# Fitting a minibinder to a bacterial cupin

A tryptophan, with its broad double ring, is the most distinctive residue at this site on the target, a bacterial cupin. It sits on a strand, in a surface that mixes nonpolar side chains with arginines and a lysine.

Target sequence: MGTARLGRSEMIVRKDHAPADPGAEGRAEHYGAHQRLRYSDAGGLTQFGAHVETLQPGSRSSNRHWHEEEDEFLFVISGEATVIEEDGAHPLGPGDAACWPAGAANAHQVVNRSGAPCTYLIFGTRMAHEVIHYPDVEKVGYIEGEAWRCTAQTTEP

Starting minibinder, 65 residues long: SLVEIFFEKYAKDPKKATEFYKELKKEYEDNYDSFSDEEREYWEQALDLIYFSILAFAMYGLFKR

In silico complex, binder last:
């Protein structure tokens, strides 16, 4: 009976029942083997995302990016997760964290430079309006409610 | 434009978005020799932006179930 009153979600989310992202075919080709278990979605949270991500050796989480509106928080559960920021690489082990406040133009990504899988918890606040900068690929993403669009990064007016 | 069609019709469904990209890429490849330099630049920019958008949507979980 438990949490059935919520319909499609339960407040206790067991590891076996957290939905994985459906991988786009290009994501693994571009980023390498990457699994994200979407606990917040299974639990019906709307104000932030909370995911557990596992990167296989040589994989990366994303292109380097920073958010104008969202806070992000990362906490390493196991293995070695190397955070790449504007100032370079920072290896993190279990218990270490990274905090990326909204508006801080410190583009970041996670890479696995070790020989074993790494697993981390990642939180991000959900904003109705968002701008995400991807400086290495010169793109800017815009979120407006449910709509997403992307454009080339402007260099000068 | 191809990018406008993508965001209006396909971007919210990851399976349809991926299928649209693959079909568009195949059309570009099959007809490459018949395109002008300006058409090639247009298609390549459109394909690049669509591909990136699929990757970004998958990373942030913006695709709905």

Every structure and outcome here is computed, and none comes from a measurement.

That tryptophan is the target's W148, and at the start the binder's F7, A56, F57 and L62 lie against it. The binder's third helix supplies most of the interface. Each step makes one or more changes to the current lead, meaning the best binder design so far.

## Step 1: F52L

Would F52L be a setback for this binder?

Yes, predicted binding worsens. The binder's F52, on the third helix, rests against the target's Y134, V137, K139 and C150. With leucine, the binder cannot be placed reliably. Leucine is still nonpolar, so the size or flatness of the ring probably matters. The starting design remains the current lead.

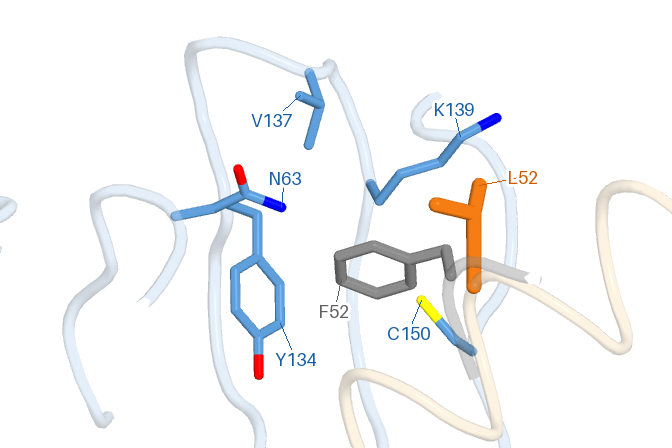
F52L, with the old side chain in gray, the new in orange, and target residues including Y134, V137, K139 and C150 in blue. Only one of the repeated predictions is pictured each time, with dashes for its possible hydrogen bonds; some don't hold up in repeat predictions, and the text doesn't count them.

## Step 2: K22Y

Which word fits the K22Y variant's binding: stronger or weaker?

Weaker, by prediction. The binder's K22, on the second helix, has no lasting contact with the target, yet tyrosine there leaves the binding position uncertain. The contacts do not explain this, and lysine stays.

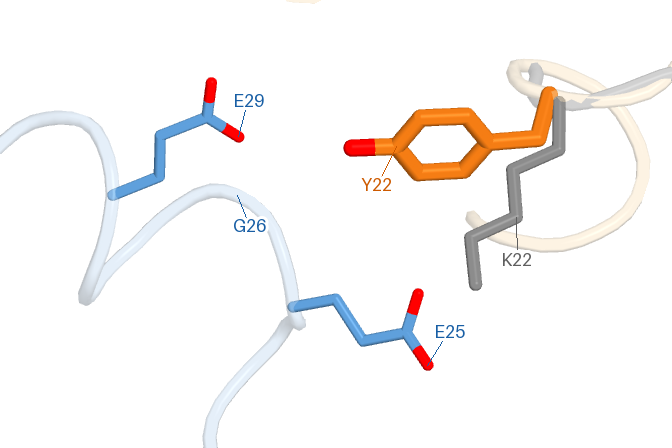
K22Y overlaid on the earlier pose, with target residues E25, G26 and E29.

## Step 3: R65K

Could you tell me whether R65K makes this a weaker binder?

Yes, it is predicted to be weaker. R65 ends the binder's chain and has no regular partner on the target. Lysine keeps the positive charge, but no convincing complex emerges, for reasons that are unclear. The change is dropped.

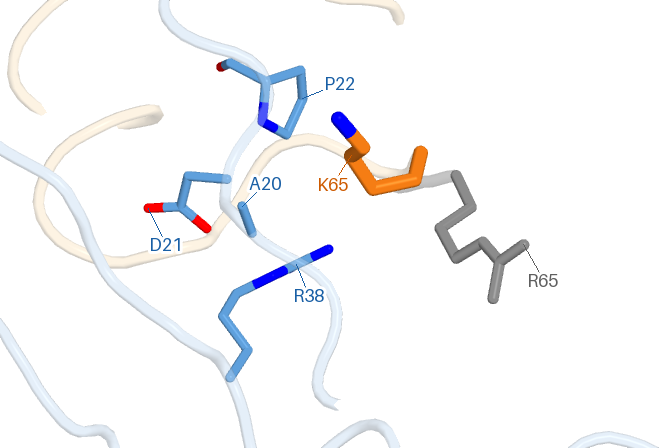
R65K overlaid on the earlier pose, with target residues D21, P22 and R38.

## Step 4: S53I and F57I

Do S53I and F57I do anything to binding at all?

Yes, they weaken it in the model. On the binder's third helix, S53 grazes the target's W148 and C150, while F57 leans on W148. The variant finds no dependable fit. Crowding at 53 or loss of the ring at 57 could be responsible, and neither change is kept.

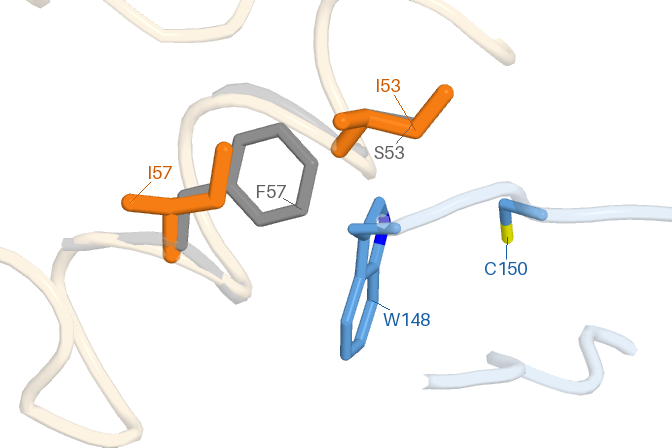
S53I and F57I overlaid on the earlier pose, with target residues W148 and C150.

## Step 5: I54Q

Is binding lost with I54Q?

Yes, predicted binding declines. The binder's I54 belongs to the third helix but does not consistently touch the target, and glutamine leaves the docking in doubt. Isoleucine may support the binder's own fold, though the contacts cannot show that. I54 stays.

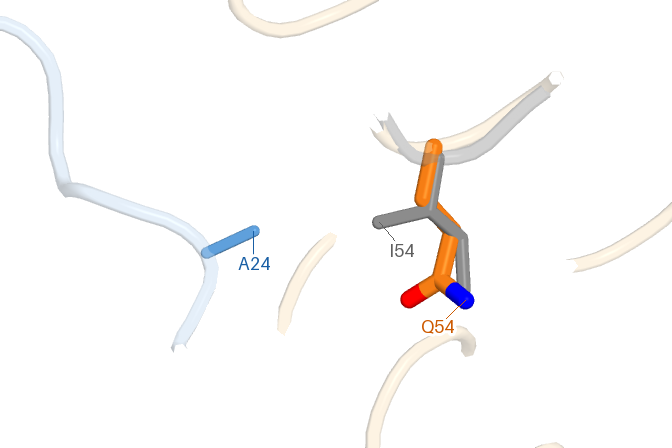
I54Q overlaid on the earlier pose, with target residue A24.

## Step 6: F57V

Would F57V move this binder backward?

Yes, modelled binding worsens. The binder's F57 meets the target's W148, and with valine no clear placement is found. A short, branched side chain probably covers tryptophan less well than a ring does, and valine also suits helices poorly. F57 is retained.

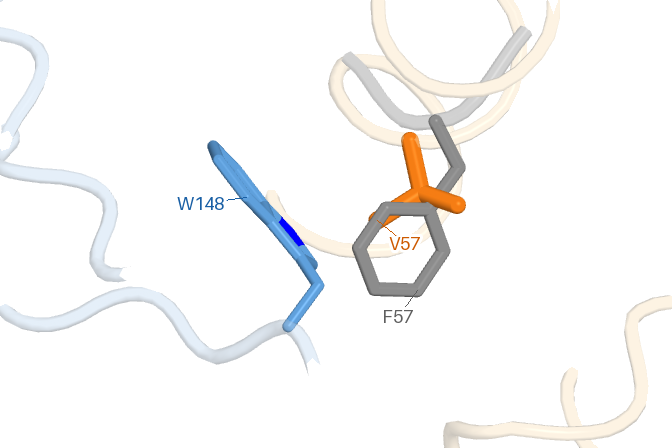
F57V beside target residue W148.

## Step 7: K22I, A56K and R65K

Stronger or weaker: which describes binding with K22I, A56K and R65K together?

Weaker, as computed, with no trustworthy arrangement on the target. Of these binder residues, only A56 has a steady contact, with the target's W148. A long, charged lysine may fit badly there, but R65K is already unfavorable alone, so A56K cannot be singled out. All three are discarded.

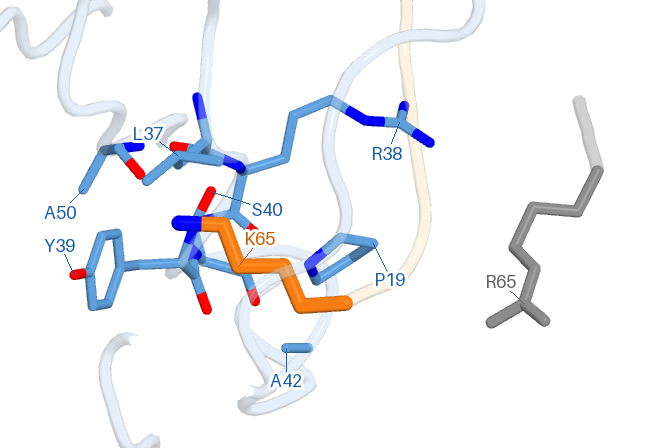
R65K from this variant overlaid on the earlier pose, with target residues including L37, R38 and Y39.

## Step 8: F7V

I wonder, does F7V make this a weaker binder of the cupin?

Yes, a weaker binder is predicted. From the binder's first helix, F7 reaches the target's W148 and R149. With valine the complex is poorly defined, perhaps because the shorter side chain cannot span the gap. The current lead is unchanged.

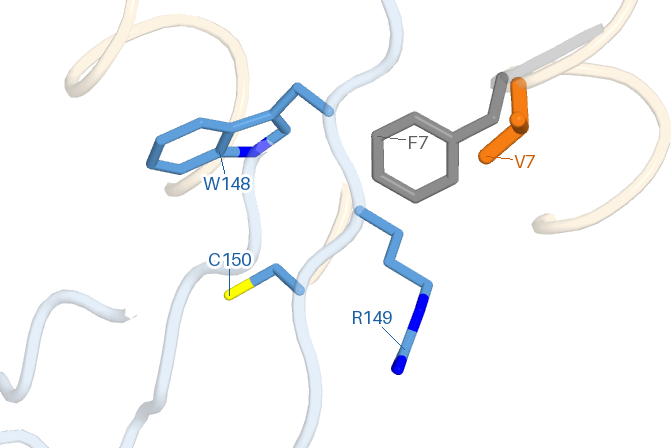
F7V overlaid on the earlier pose, with target residues W148, R149 and C150.

## Step 9: K22D

Does K22D affect binding at all?

Yes, it is expected to weaken it. The change reverses the charge of a binder residue that has no stable target contact, and the docking becomes unreliable. Aspartate is a poor helix former, but tyrosine also fares worse here, so the loss of lysine itself may matter. K22 is kept.

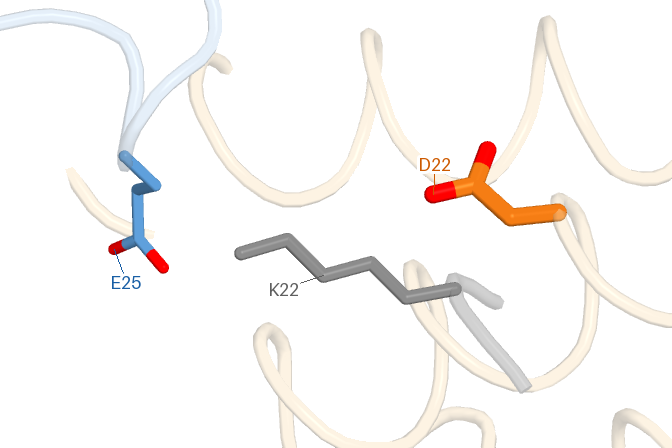
K22D with target residue E25.

## Step 10: L49K, M59R and Y60H

Is binding lost with L49K, M59R and Y60H?

Yes, computed binding declines. The binder's L49 lies against the target's K139, C150 and T151. Its M59 backbone hydrogen-bonds to the target's R36, and its Y60 to the target's H65 and H67. The variant has no well-defined position. New positive charges near K139 and R36 may be repelled, though the three effects cannot be separated. None is adopted.

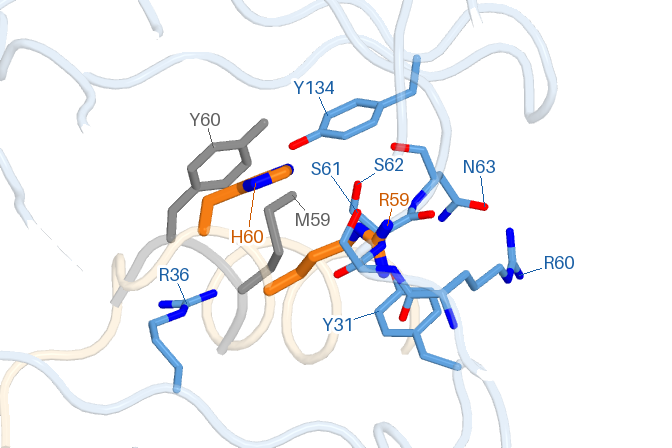
M59R and Y60H overlaid on the earlier pose, with target residues including Y31, R36 and Y134.

## Step 11: F7Y

Would F7Y be a setback for this binder?

No, it is a predicted advance. Tyrosine keeps the ring against the target's W148 and R149 and adds a hydrogen bond to the backbone of C150, presumably through its hydroxyl. That bond may explain the gain, although the binder also shifts and its A58 loses a backbone hydrogen bond to the target's R36. This variant becomes the current lead.

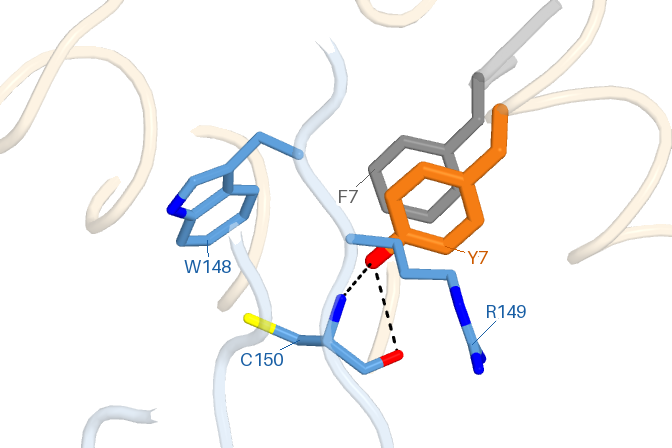
F7Y beside target residues W148, R149 and C150.

## Step 12: L49A and Y60F

Which word suits binding with L49A and Y60F: stronger or weaker?

Much weaker, by prediction, and the binder has no reliable placement. Alanine removes most of the side chain that meets the target's K139, C150 and T151. The binder's Y60, which has no persistent target contact in the current lead, loses its hydroxyl. Lost packing at 49 is a plausible cause, but it is not tested alone. Both changes are dropped.

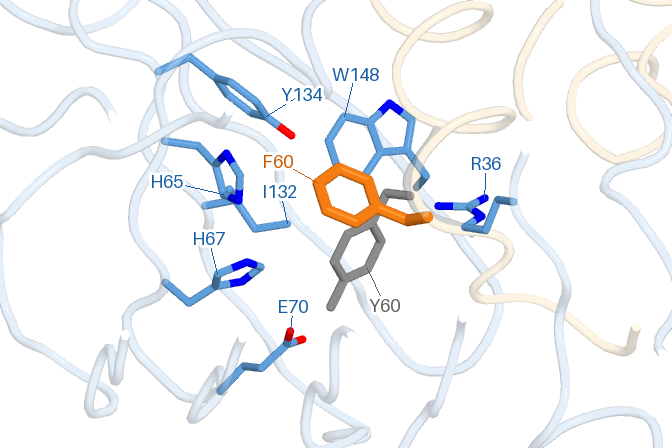
Y60F with target residues including H65, H67, I132 and Y134.

## Step 13: M59D

Might you tell me if M59D makes this a weaker binder?

Not weaker; the prediction is stronger, in fact. In the current lead, M59 on the third helix has no steady partner. Aspartate forms a salt bridge with the target's R27 and, as the binder shifts, its backbone hydrogen-bonds to the target's R36. A negative charge seems well suited to this arginine-rich patch. M59D is carried forward.

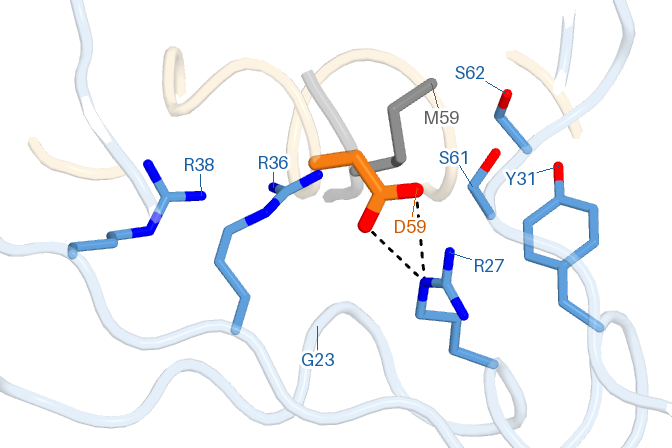
M59D with target residues including R27, Y31, R36 and R38.

## Step 14: Y7F, Y51E and F57Y

Do Y7F, Y51E and F57Y make any difference to binding?

Yes, together they strengthen it in the model. The restored F7 gives up the hydrogen bond to the target's C150 but lies against R149 and C150. Where Y51 only brushes the target's G26 and H30, E51 rests on H30 and hydrogen-bonds to it. Y57 keeps a ring on the target's W148.

The binder's S53 and Y60 also gain hydrogen bonds, to the target's W148 and H67 respectively. The new polar contacts may outweigh the lost one, but no single change can take the credit. All three enter the current lead.

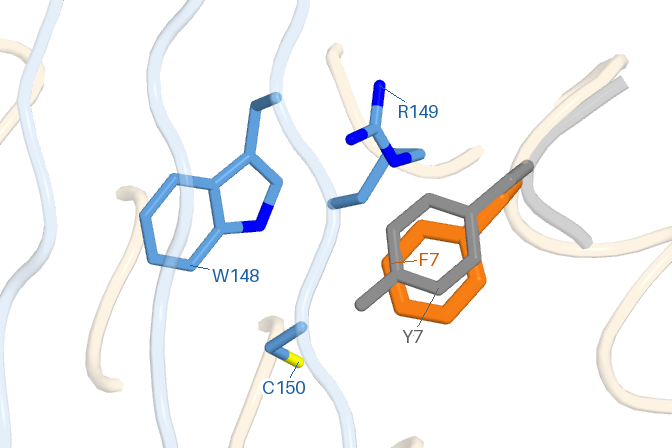
Y7F beside target residues W148, R149 and C150.

## Step 15: K12S and L49Y

Is binding lost with K12S and L49Y?

Yes, predicted binding falls sharply. The binder's loop residue K12 hydrogen-bonds to the backbone of the target's E146 and touches W148, while serine does neither. Y49 keeps leucine's contacts, adding the target's A152 and a hydrogen bond to the C150 backbone.

However, the binder shifts: its A58 leaves the target's A24, and its Y60 loses the bond to the target's H67. Extra contacts in one place apparently need not improve the whole fit. Either change could be responsible, and neither is kept.

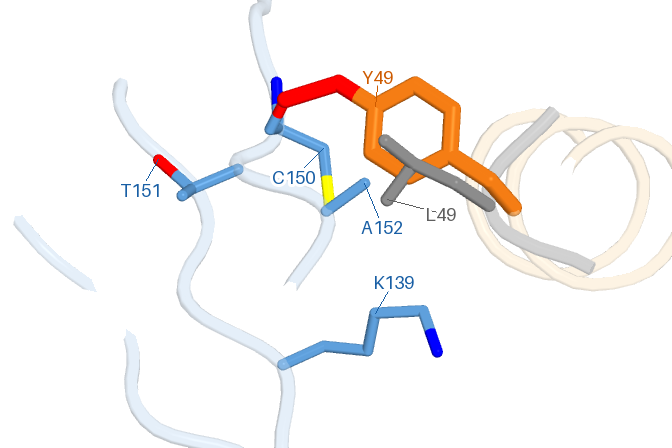
L49Y beside target residues K139, C150, T151 and A152.

## Step 16: F52E, Y57I and L62G

Would F52E, Y57I and L62G send this binder backward?

Yes, modelled binding worsens greatly, and no credible complex forms. The changes put a charge at the largely nonpolar patch around the target's Y134 and V137, take a ring off W148, and remove the loop side chain that touches the target's R38. The ring losses echo steps 1 and 6, though their shares here are unknown. The current lead stands.

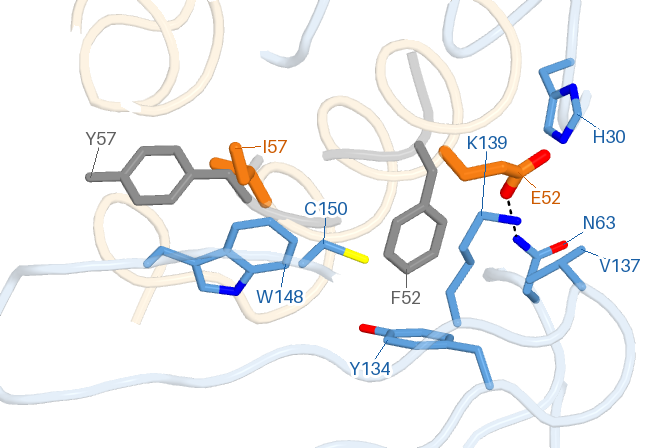
F52E and Y57I with target residues including Y134, V137, K139 and W148.

## Step 17: F52D

Pick the word for the F52D variant's binding: stronger or weaker?

Far weaker, as computed. Aspartate still touches the target's V137 and K139, and even forms a salt bridge with K139, but it loses Y134 and C150. The binder's A56 picks up contact with Y134, while its Y60 loses the hydrogen bond to the target's H67. A salt bridge seems a poor trade for a large ring in this spot, so F52 stays.

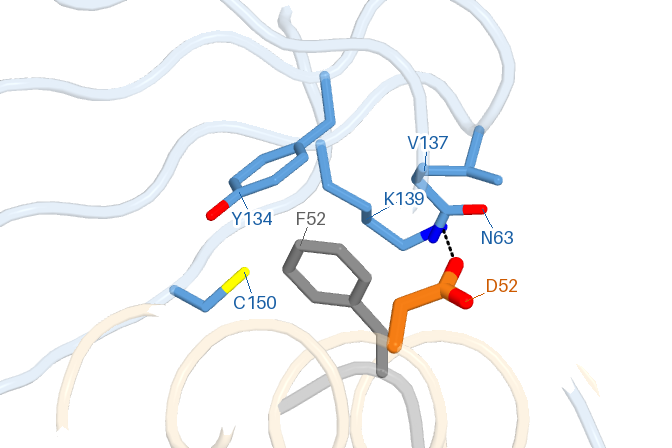
F52D with target residues including Y134, V137, K139 and C150.

## Step 18: Y60L and L62G

Could you say whether Y60L and L62G make this a weaker binder?

On the contrary, it is predicted to be stronger. L60 gives up tyrosine's hydrogen bonds to the target's H65 and H67 and its contact with Y134, keeps I132 and reaches W148. G62 no longer touches the target's R38.

The binder settles differently: its K12 now lies against the target's E146, its F63 meets W148, and its A58 moves from the target's A24 to R27. Glycine's flexibility may help nonpolar side chains gather around the tryptophan, but the gain belongs to the pair. Both are kept.

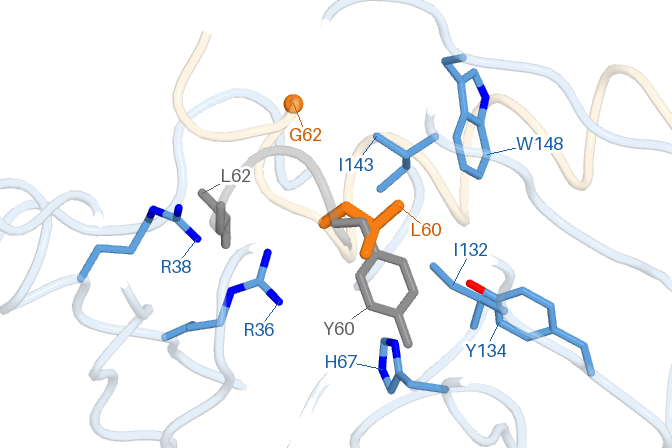
Y60L and L62G with target residues including R38, H67, I132 and W148.

## What does this target want from a binder?

The best design is the one from step 18, which carries Y51E, F57Y, M59D, Y60L and L62G. It is predicted to bind far better than the start, and its interface is modelled with confidence.

Final sequence: SLVEIFFEKYAKDPKKATEFYKELKKEYEDNYDSFSDEEREYWEQALDLIEFSILAYADLGGFKR

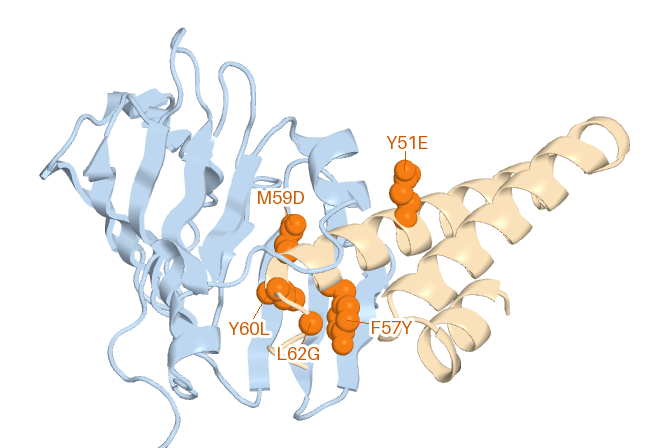
The whole final complex, with the target in pale blue, the binder in pale orange and the side chains that differ from the start as orange spheres.

The predictions favor a largely nonpolar cover for the target's W148: aromatic rings at binder positions 7, 57 and 63, alanine at 56, and leucine at 60 paired with glycine at 62. The binder's S53 adds a hydrogen bond to that tryptophan. They also favor phenylalanine at 52, against the target's Y134, V137, K139 and C150, with leucine nearby at 49.

Around this core, the favored design matches charges and polar groups. The binder's D59 pairs with the target's R27, the one charge pairing supported by a gain from a single change. Its D48 meets the target's K139, its E51 hydrogen-bonds to the target's H30, and its K12 and R65 form salt bridges with the target's E146.

The predictions argue against replacing the rings at binder positions 7, 52 or 57 with smaller aliphatic side chains, and especially against an acid at 52. New positive charges at 49, 56 and 59 look doubtful too, though they appear only in combined changes. Finally, they favor caution with binder residues such as K22 and I54, where a change can cost predicted binding even without a target contact to lose.